Scientist: The target is a carbonic anhydrase from Chlorellaceae algae. Its sequence is: MQLASLLRRTLLKLGQRRFEGTATHGFEPRASLLAAIDPNMCNGDACTSRCAPEASLQGILASNRRWAEQQVARSPQFFSKLVDTQTPEWLWIGCSDSRVPANELLGLGPGEVFVQRNVGNLATHKDMNVMSCMEYGVTILKVKHIIVCGHYGCGAVQGALTLPCKTPGLVNLWIQDIRETRDKNIESLCKLKGVDQVNKLVELNVMQQVFNVCTSPIVQQAWDAGQPLAVHGLVYALTDGILKQLTPAITSLGDFEGFSQQNELDGLKHLSLSVLAHFSFEREVLKRASMSPEAVGGAGMPVSPDTSGSAAAEPVPAP

The site spans several helices and neighboring loops. The starting design, a 63-residue minibinder with three helices, is: MVVEYLLNQYIFYAKMSKDPEFSEEERYYARMSAAGLIISLRFWFKRLGLDEEILEEIIRKYS

Backbone model:
């Protein structure tokens, strides 16, 4: 027990010193550096290739055996401690980007982080995959923390800025949530260009996914029951490996209400049930839903043919 | 607020699921997305004390 705690503190100190030593020299990505790391380039002349035997399945299996032996050498009970249970305190919702591994960035080992990764670090209510991962982590494993972690230079965010909404493909359908965030924030985004615009939308997307986590029935029910649970919005910088905190910890319904108001993340900004009434049918149904049954009196809904006058008939895909 | 957001998303995907400009595979994923949003909509209608039968009428209109 004390040895494992001491080792963990030592590893955290080593990681901390490494970050402090690297953060100061103003590294800026250059076009020549990006060209040098072309992922498809196998230098034909000197190609000993990263595809050499270590990139093969056999090479990966050998690397796994070495890794497992190293863990046992450091701690003989490393795997036997994990066999029967997991008790992670953290749920990570991050991007599938290969440069952003949850456990490694947090300095945490197997059994310590429950992980969801997807293109764009989405936590949308429409996705049974992320919702079931949240249910397992929150309701069954009783995690104390949910991290929503984006990263600067995210390809999904770039796609949401550049791809037309009707572009064929599942990725394009998937990133629609990011396009909606873009559209809600178009005025502030239009003031930015290039990388600054992409990185601002990265941050706005994290804020929106924090909103989605907090408004999920899973998190709402956990807070209703008094379960200790905090939600955090973070962004990872590929340039220096530092996690930036975007939100204060959101630990309650009260914290969430403050977060939502302060950041203007309440969906269609300042919208109410009456604003949804731009749709003739939906308007009348929602009006009845907000009224007491005794107050309605059975008088006909006054809505004639749809004359809402606004062009806000149906939500449209982002341009 | 939450309900308005979720309803707009539900209607968007429910309409996409019937739009012939999308492939059958894309329409299928739109149907699944709409179905997932119903779970959250029912929760929030109940939580806000809204008439849940009205939500079911909306769902029937767009199913």
């Amino acid at each position: 027990m004390q040895l494992a705690s001491l080792l963990r503190r030592t590893l955290l100190k080593l990681g901390q010193r490494r970050f402090e030593g690297t953060a100061t020299h103003g590294f800026e990505p250059r076009a020549s550096l990006l060209a040098a790391i072309d992922p498809n380039m196998c230098n034909g002349d000197a190609c000993t290739s990263r595809c050499a035997p270590e990139a093969s399945l056999q090479g990966i299996l050998a690397s796994n055996r070495r890794w497992a032996e190293q863990q046992v050498a450091r701690s003989p009970q490393f795997f036997s401690k994990l066999v029967d249970t997991q008790t992670p305190e953290w749920l990570w919702i991050g991007c599938s980007d290969s440069r952003v591994p949850a456990n490694e960035l947090l300095g945490l080992g197997p059994g310590e982080v429950f992980v969801q990764r997807n293109v764009g670090n989405l936590a949308t209510h429409k996705d049974m995959n992320v919702m079931s991962c949240m249910e397992y982590g929150v309701t069954i494993l009783k995690v104390k923390h949910i991290i929503v972690c984006g990263h600067y230079g995210c390809g999904a965010v770039q796609g949401a800025l550049t791809l037309p909404c009707k572009t064929p493909g599942l990725v394009n359908l998937w990133i629609q949530d990011i396009r909606e965030t873009r559209d809600k924030n178009i005025e502030s985004l239009c003031k930015l260009k290039g990388v600054d615009q992409v990185n601002k939308l990265v941050e706005l997307n994290v804020m929106q996914q924090v909103f989605n986590v907090c408004t999920s029935p899973i998190v709402q029910q956990a807070w209703d029951a008094g379960q200790p649970l905090a939600v955090h919005g973070l962004v990872y910088a590929l340039t220096d490996g530092i996690l930036k905190q975007l939100t204060p910890a959101i630990t309650s319904l009260g914290d969430f209400e403050g977060f939502s108001q302060q950041n203007e993340l309440d969906g269609l900004k300042h919208l109410s049930l009456s604003v949804l009434a731009h749709f003739s049918f939906e308007r009348e149904v929602l009006k009845r839903a907000s009224m007491s049954p005794e107050a309605v009196g059975g008088a006909g809904m006054p809505v004639s043919p749809d004359t809402s006058g606004s062009a806000a008939a149906e939500p449209v895909p982002a341009p | 607020m939450v309900v308005e957001y979720l309803l707009n998303q539900y209607i968007f995907y429910a309409k996409m699921s019937k739009d012939p400009e999308f492939s059958e595979e894309e329409r299928y994923y739109a149907r699944m997305s709409a179905a997932g949003l119903i779970i959250s909509l029912r929760f929030w209608f109940k939580r806000l004390g809204l008439d849940e039968e009205i939500l079911e009428e909306i769902i029937r209109k767009y199913s």

Colleague: All structures and binding effects here come from computation, not measurement. Edited positions are the binder's, and the residues they contact are the target's. Each mutant is compared with the best design so far, the parent sequence.

Scientist: On helix 1, Y5 hydrogen-bonds to Q208 and rests against F211. On helix 2, W44 hydrogen-bonds to the T215 backbone and lies against T215 and Q220. Say whether Y5→V/W44→Q raises predicted binding.

Colleague: It doesn't; the prediction is weaker, with no reliable pose. Removing both rings probably sacrifices buried surface, but their effects can't be separated.

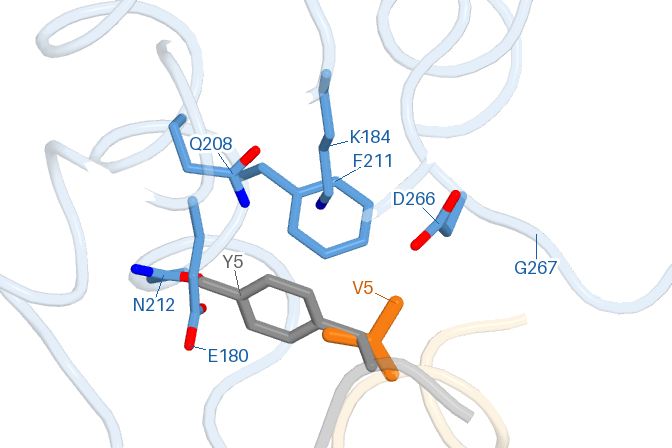
Y5→V near target Q208 and F211, with the old side chain gray, the new one orange and target residues blue. Each close-up shows one of several predicted models, with close polar atoms joined by dashes; only those that persist from model to model count as bonds in the text.

Scientist: Loop residue E21 forms a salt bridge with K166, and K61 on helix 3 touches F281. E21→Y/K61→M: good idea or bad idea for binding?

Colleague: Neither, really. Predicted binding holds steady, so the parent sequence stays. Y21 lies against K166 and hydrogen-bonds to its backbone, perhaps replacing the salt bridge's contribution, while M61 still meets F281.

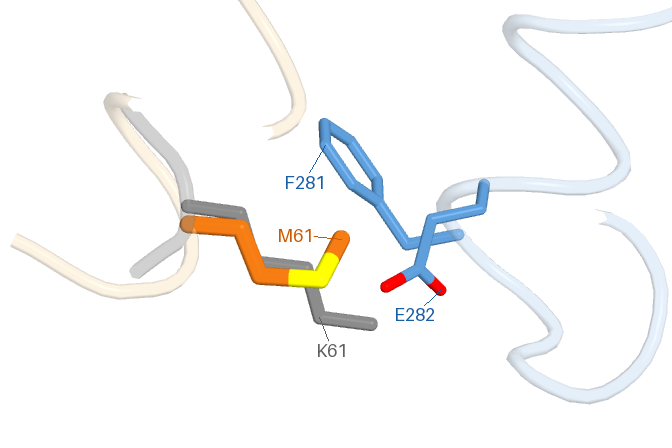
K61→M beside target F281 and E282.

Scientist: On helix 2, E26 hydrogen-bonds to the G169 backbone and touches L173, while S33 touches K126. Does the E26→D/S33→N mutant bind more tightly than the parent sequence?

Colleague: No; modelled binding is weaker, and the pose is uncertain. The shorter aspartate may not reach G169, though N33 could also be responsible.

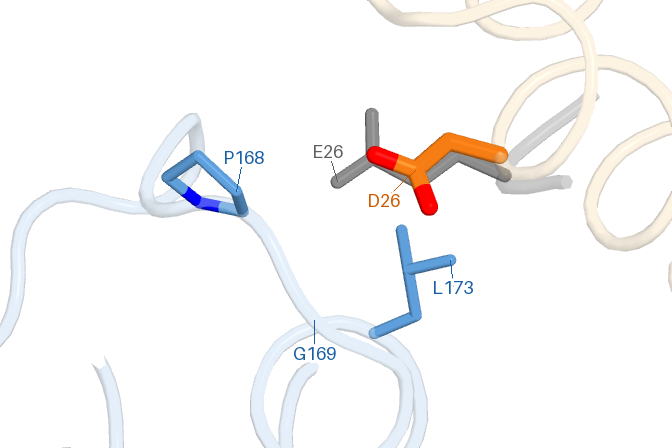
E26→D near target P168, G169 and L173.

Scientist: Y5 sits against Q208 and F211, and G36 on helix 2 only grazes H125 and K126. How's binding affected by Y5→K/G36→N?

Colleague: Positively, with a large predicted gain, so this becomes the parent sequence. K5 forms salt bridges with D177 and E180 and still touches Q208. N36 hydrogen-bonds to the K126 backbone. In the shifted pose, binder Q9 gains a hydrogen bond to D177, and binder Y13 one to K126. Lysine plausibly suits the acidic patch while asparagine secures the target loop, but neither edit is isolated.

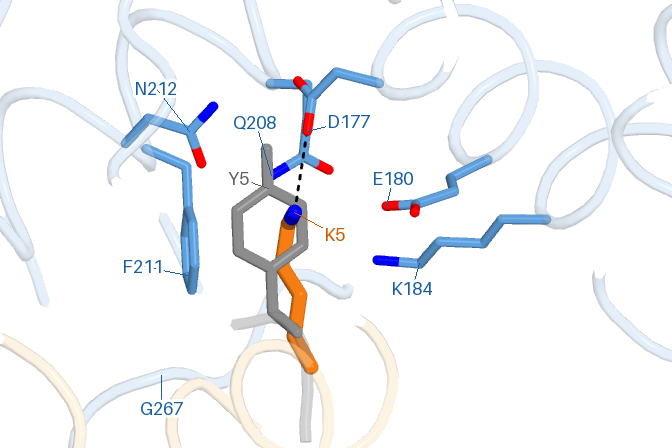
Y5→K among target D177, E180, Q208 and F211.

Scientist: K5 now pairs with D177 and E180, and Q9, a turn along, hydrogen-bonds to both. Does K5→H/Q9→T give better affinity than the parent sequence has?

Colleague: No, far poorer predicted affinity. H5 meets K184 and F211 instead, T9 bonds only to E180, and binder Y13 loses its bond to K126. Mostly neutral histidine and short threonine probably serve the acidic patch poorly.

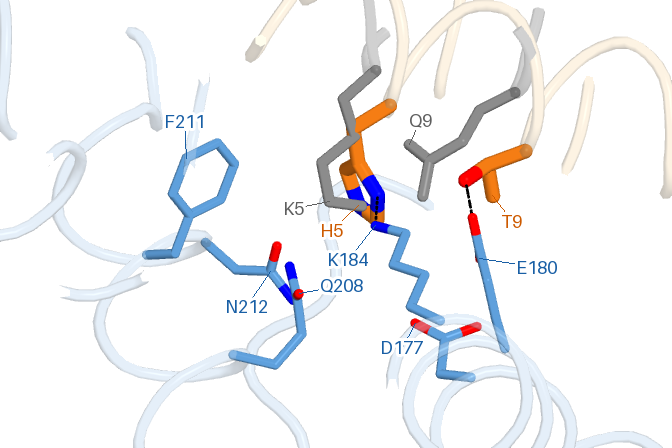
K5→H/Q9→T near target D177, E180, K184 and F211.

Scientist: On helix 1, L6 rests against H125, while I11 has no consistent partner. True or false: L6→D/I11→Y would favor binding.

Colleague: False; it is predicted to disfavor binding. D6 hydrogen-bonds to H125 and Y11 finds no lasting contact, while the pose moves and binder Y13 loses its K126 bond. Stripping water from aspartate may cost more than its new bond returns.

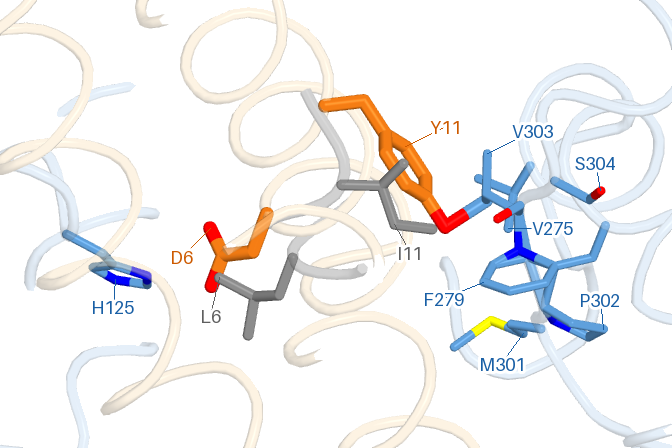
L6→D/I11→Y with target H125, F279 and M301.

Scientist: L7 on helix 1 just brushes F279, and loop residue F22 lies against K166 and L173. Say whether L7→F/F22→P raises binding.

Colleague: It doesn't; computed binding is flat. F7 gains H278 and E282, while P22 has no stable contact. Gain and loss may cancel, and neither edit is kept.

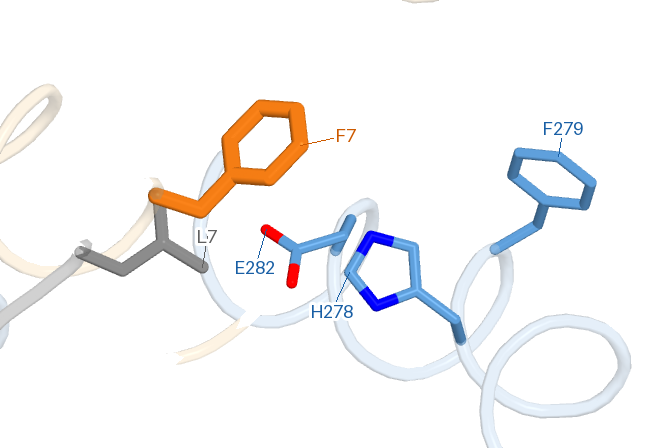
L7→F beside target H278, F279 and E282.

Scientist: F12 on helix 1 touches C165 and Q176. F12→K: good idea or bad idea?

Colleague: Neither. Expected binding holds steady, so F12 stays. K12 forms a salt bridge with E180, which may offset the ring's lost packing.

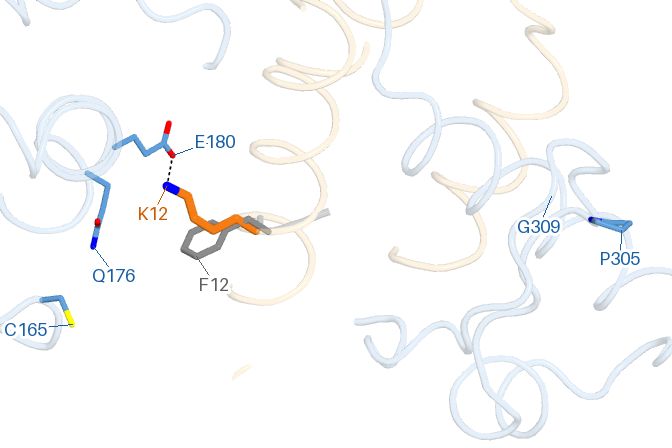
F12→K near target C165, Q176 and E180.

Scientist: Loop residue L50 leans on L271. Does the L50→W mutant bind more tightly than the parent sequence?

Colleague: No, predicted binding is essentially unchanged. The pose shifts and W50 hardly reaches L271, suggesting that this contact contributes little.

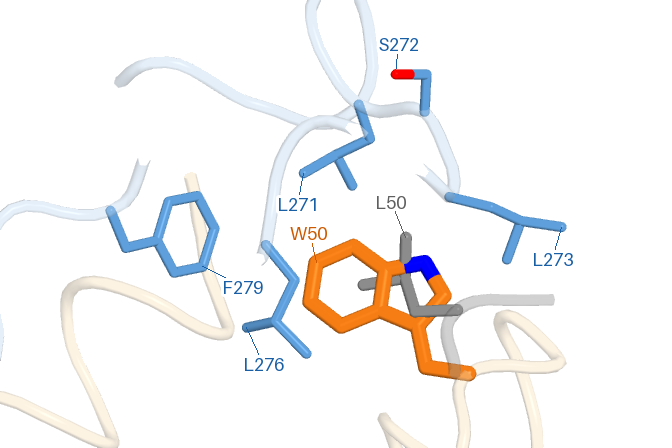
L50→W near target L271, L276 and F279.

Scientist: R47 on helix 2 hydrogen-bonds to Q220 and forms a salt bridge with D224. How's binding affected by R47→K?

Colleague: It isn't, really, in the prediction. K47 keeps the salt bridge and loses the hydrogen bond, so the charge may be what counts.

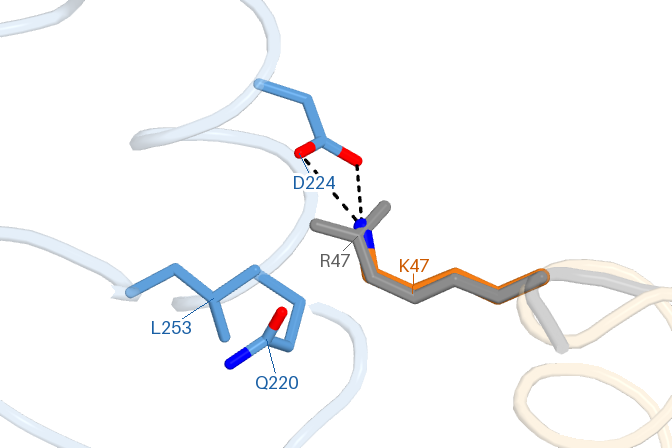
R47→K beside target Q220 and D224.

Scientist: L50 touches L271, and K61 now only skims V296. Does L50→F/K61→T give better affinity?

Colleague: No, about equal computed affinity. F50 keeps L271, and T61 grazes R283 and L286. Both positions seem peripheral in this parent sequence, which stays unchanged.

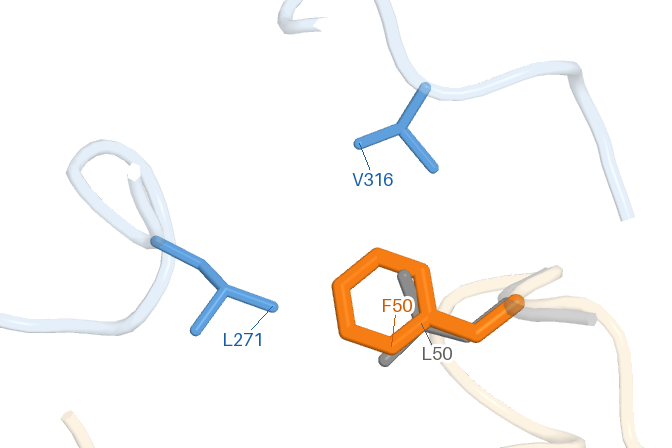
L50→F near target L271, with the old binder laid onto the new pose.

Scientist: W44 holds the T215 backbone and covers T215 and Q220, while L50 meets L271. True or false: W44→L/L50→I would favor binding.

Colleague: False; it is predicted to disfavor binding strongly. L44 loses the hydrogen bond and scarcely reaches T215 or L268, whereas I50 touches L271 and L276. Since position 50 tolerates other hydrophobic residues, the likelier cause is losing tryptophan's broad ring and NH donor.

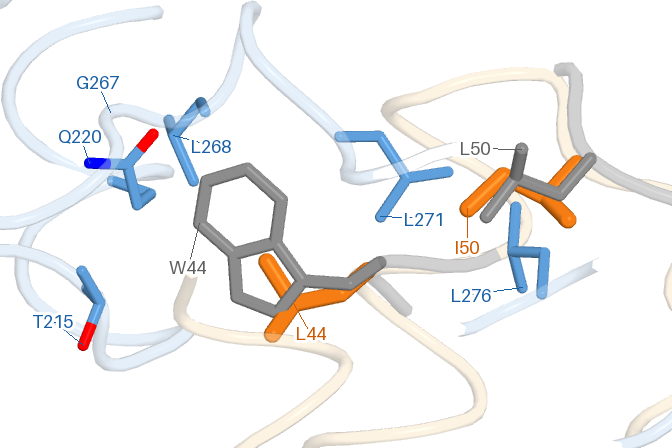
W44→L/L50→I with target T215, Q220, L271 and L276.

Scientist: K15 on helix 1 lies against M301. Say whether K15→R raises binding.

Colleague: It doesn't; modelled binding is flat. R15 has no persistent partner, so the M301 contact is probably worth little here.

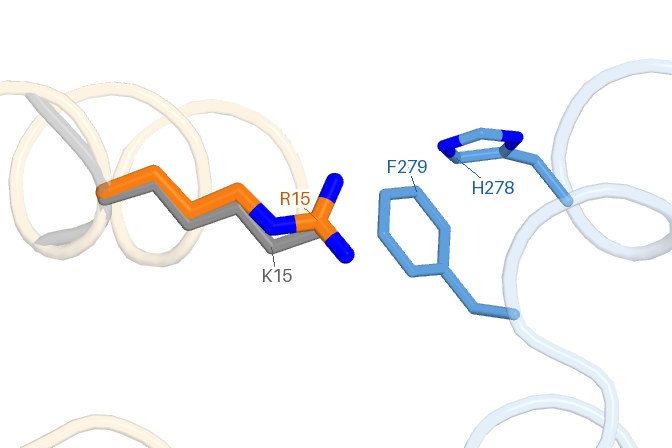
K15→R with target H278 and F279, the old binder laid onto the new pose.

Scientist: Back to F12, against C165 and Q176. F12→L: good idea or bad idea?

Colleague: Bad idea by the prediction; binding drops. L12 keeps Q176 but loses C165. Unlike lysine, leucine offers no salt bridge in exchange for the ring, which may explain the difference.

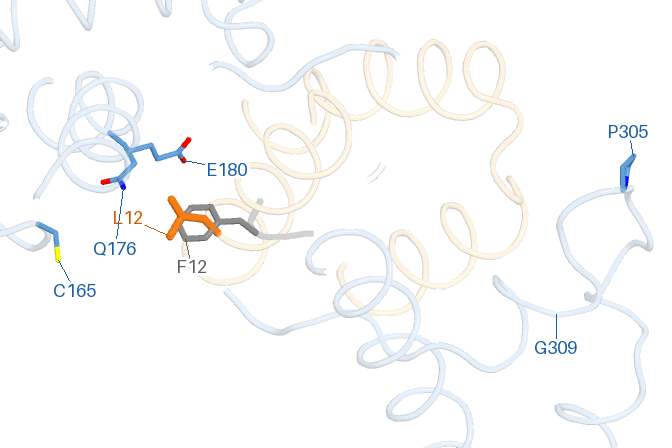
F12→L near target C165, Q176 and E180.

Scientist: Q9 hydrogen-bonds to D177 and E180, and E53 on helix 3 just brushes R283. Does the Q9→R/E53→P mutant bind more tightly?

Colleague: No; predicted binding is weaker. R9 forms a salt bridge with E180 and hydrogen-bonds to N212, but binder K5 loses its bridge to D177. P53 has no settled contact. Arginine may crowd the lysine, or proline may disturb helix 3.

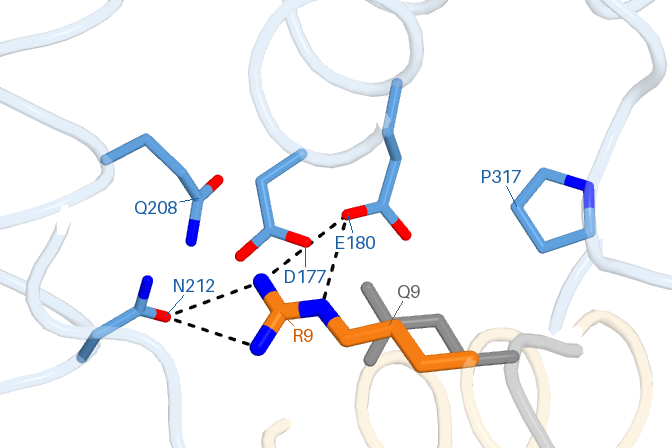
Q9→R among target D177, E180, Q208 and N212.

Scientist: E57 on helix 3 forms a salt bridge with R283. How's binding affected by E57→Y?

Colleague: Positively, in the prediction, and this becomes the parent sequence. Y57 nestles among F279, E282, R283 and L286 and hydrogen-bonds to E282. As the pose shifts, binder E4 gains hydrogen bonds to S274 and the V275 backbone. A ring spread across this target helix probably offers more than the salt bridge does.

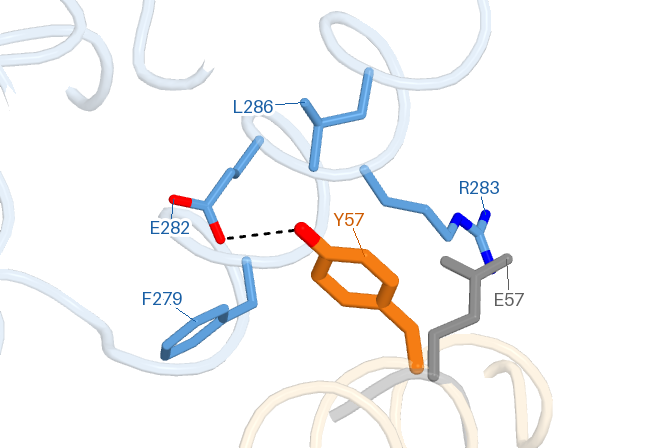
E57→Y against target F279, E282, R283 and L286, with the old binder laid onto the new pose.

Scientist: M16 on helix 1 touches L173, and L37 on helix 2 touches H125 and K126. Does M16→V/L37→Y give better affinity than the parent sequence has?

Colleague: Yes, better predicted affinity, and both edits are kept. V16 and Y37 retain the same partners, so their own contacts don't explain it. The pose shifts: binder F12 reaches L173, Y13 bonds to the L173 backbone and Y29 meets L170, while E4 loses its bonds to S274 and V275. The pair may seat the binder better around target L173.

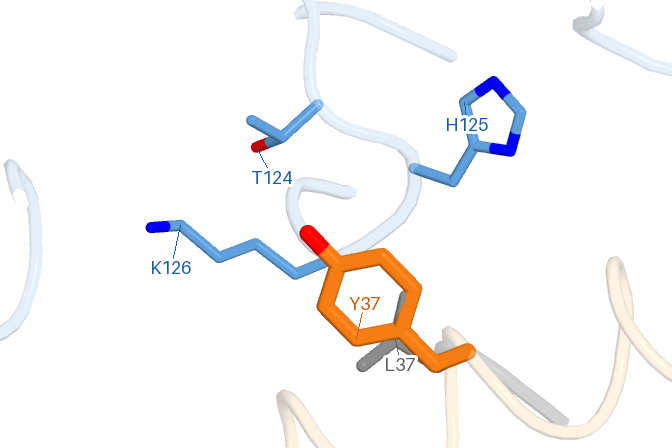
L37→Y beside target T124, H125 and K126.

Scientist: Which design ranks highest overall?

Colleague: The one carrying Y5→K/M16→V/G36→N/L37→Y/E57→Y, which is predicted to bind far better than the start and has a confidently modelled interface. Its sequence is: MVVEKLLNQYIFYAKVSKDPEFSEEERYYARMSAANYIISLRFWFKRLGLDEEILEYIIRKYS

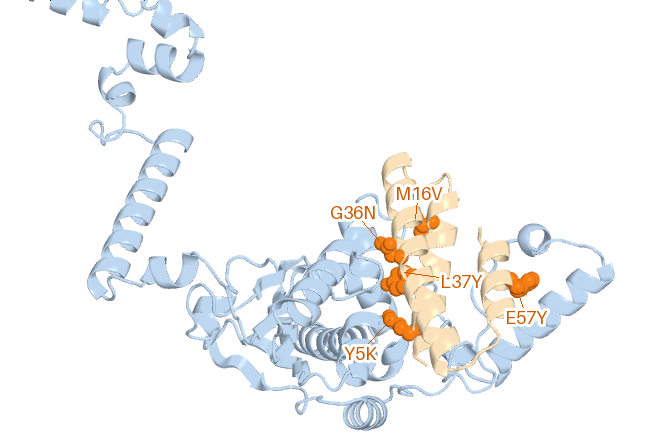
The final complex, target pale blue and binder pale orange, with side chains that differ from the start as orange spheres.

Scientist: So what does this target want from a binder?

Colleague: On helix 1, the predictions favor lysine at 5 with glutamine at 9, facing the target's acidic D177 and E180. They favor leucine at 6 against H125, and at 12 either phenylalanine or a lysine that reaches E180.

On helix 2, they favor glutamate at 26 reaching the G169 backbone, asparagine at 36 bonding to the K126 backbone, and tryptophan at 44 over T215. Either arginine or lysine serves at 47, opposite D224. Tyrosine at 37 is favored together with valine at 16. On helix 3, they favor tyrosine at 57 against the target helix bearing F279 and L286, the only gain traced to a single edit. Binder positions 15 and 50 appear tolerant.

They disfavor leucine at 12 and, with the caution that these come from paired edits, smaller residues at 44, valine or histidine at 5, threonine or arginine at 9, aspartate at 6 or 26, and proline at 53 in helix 3.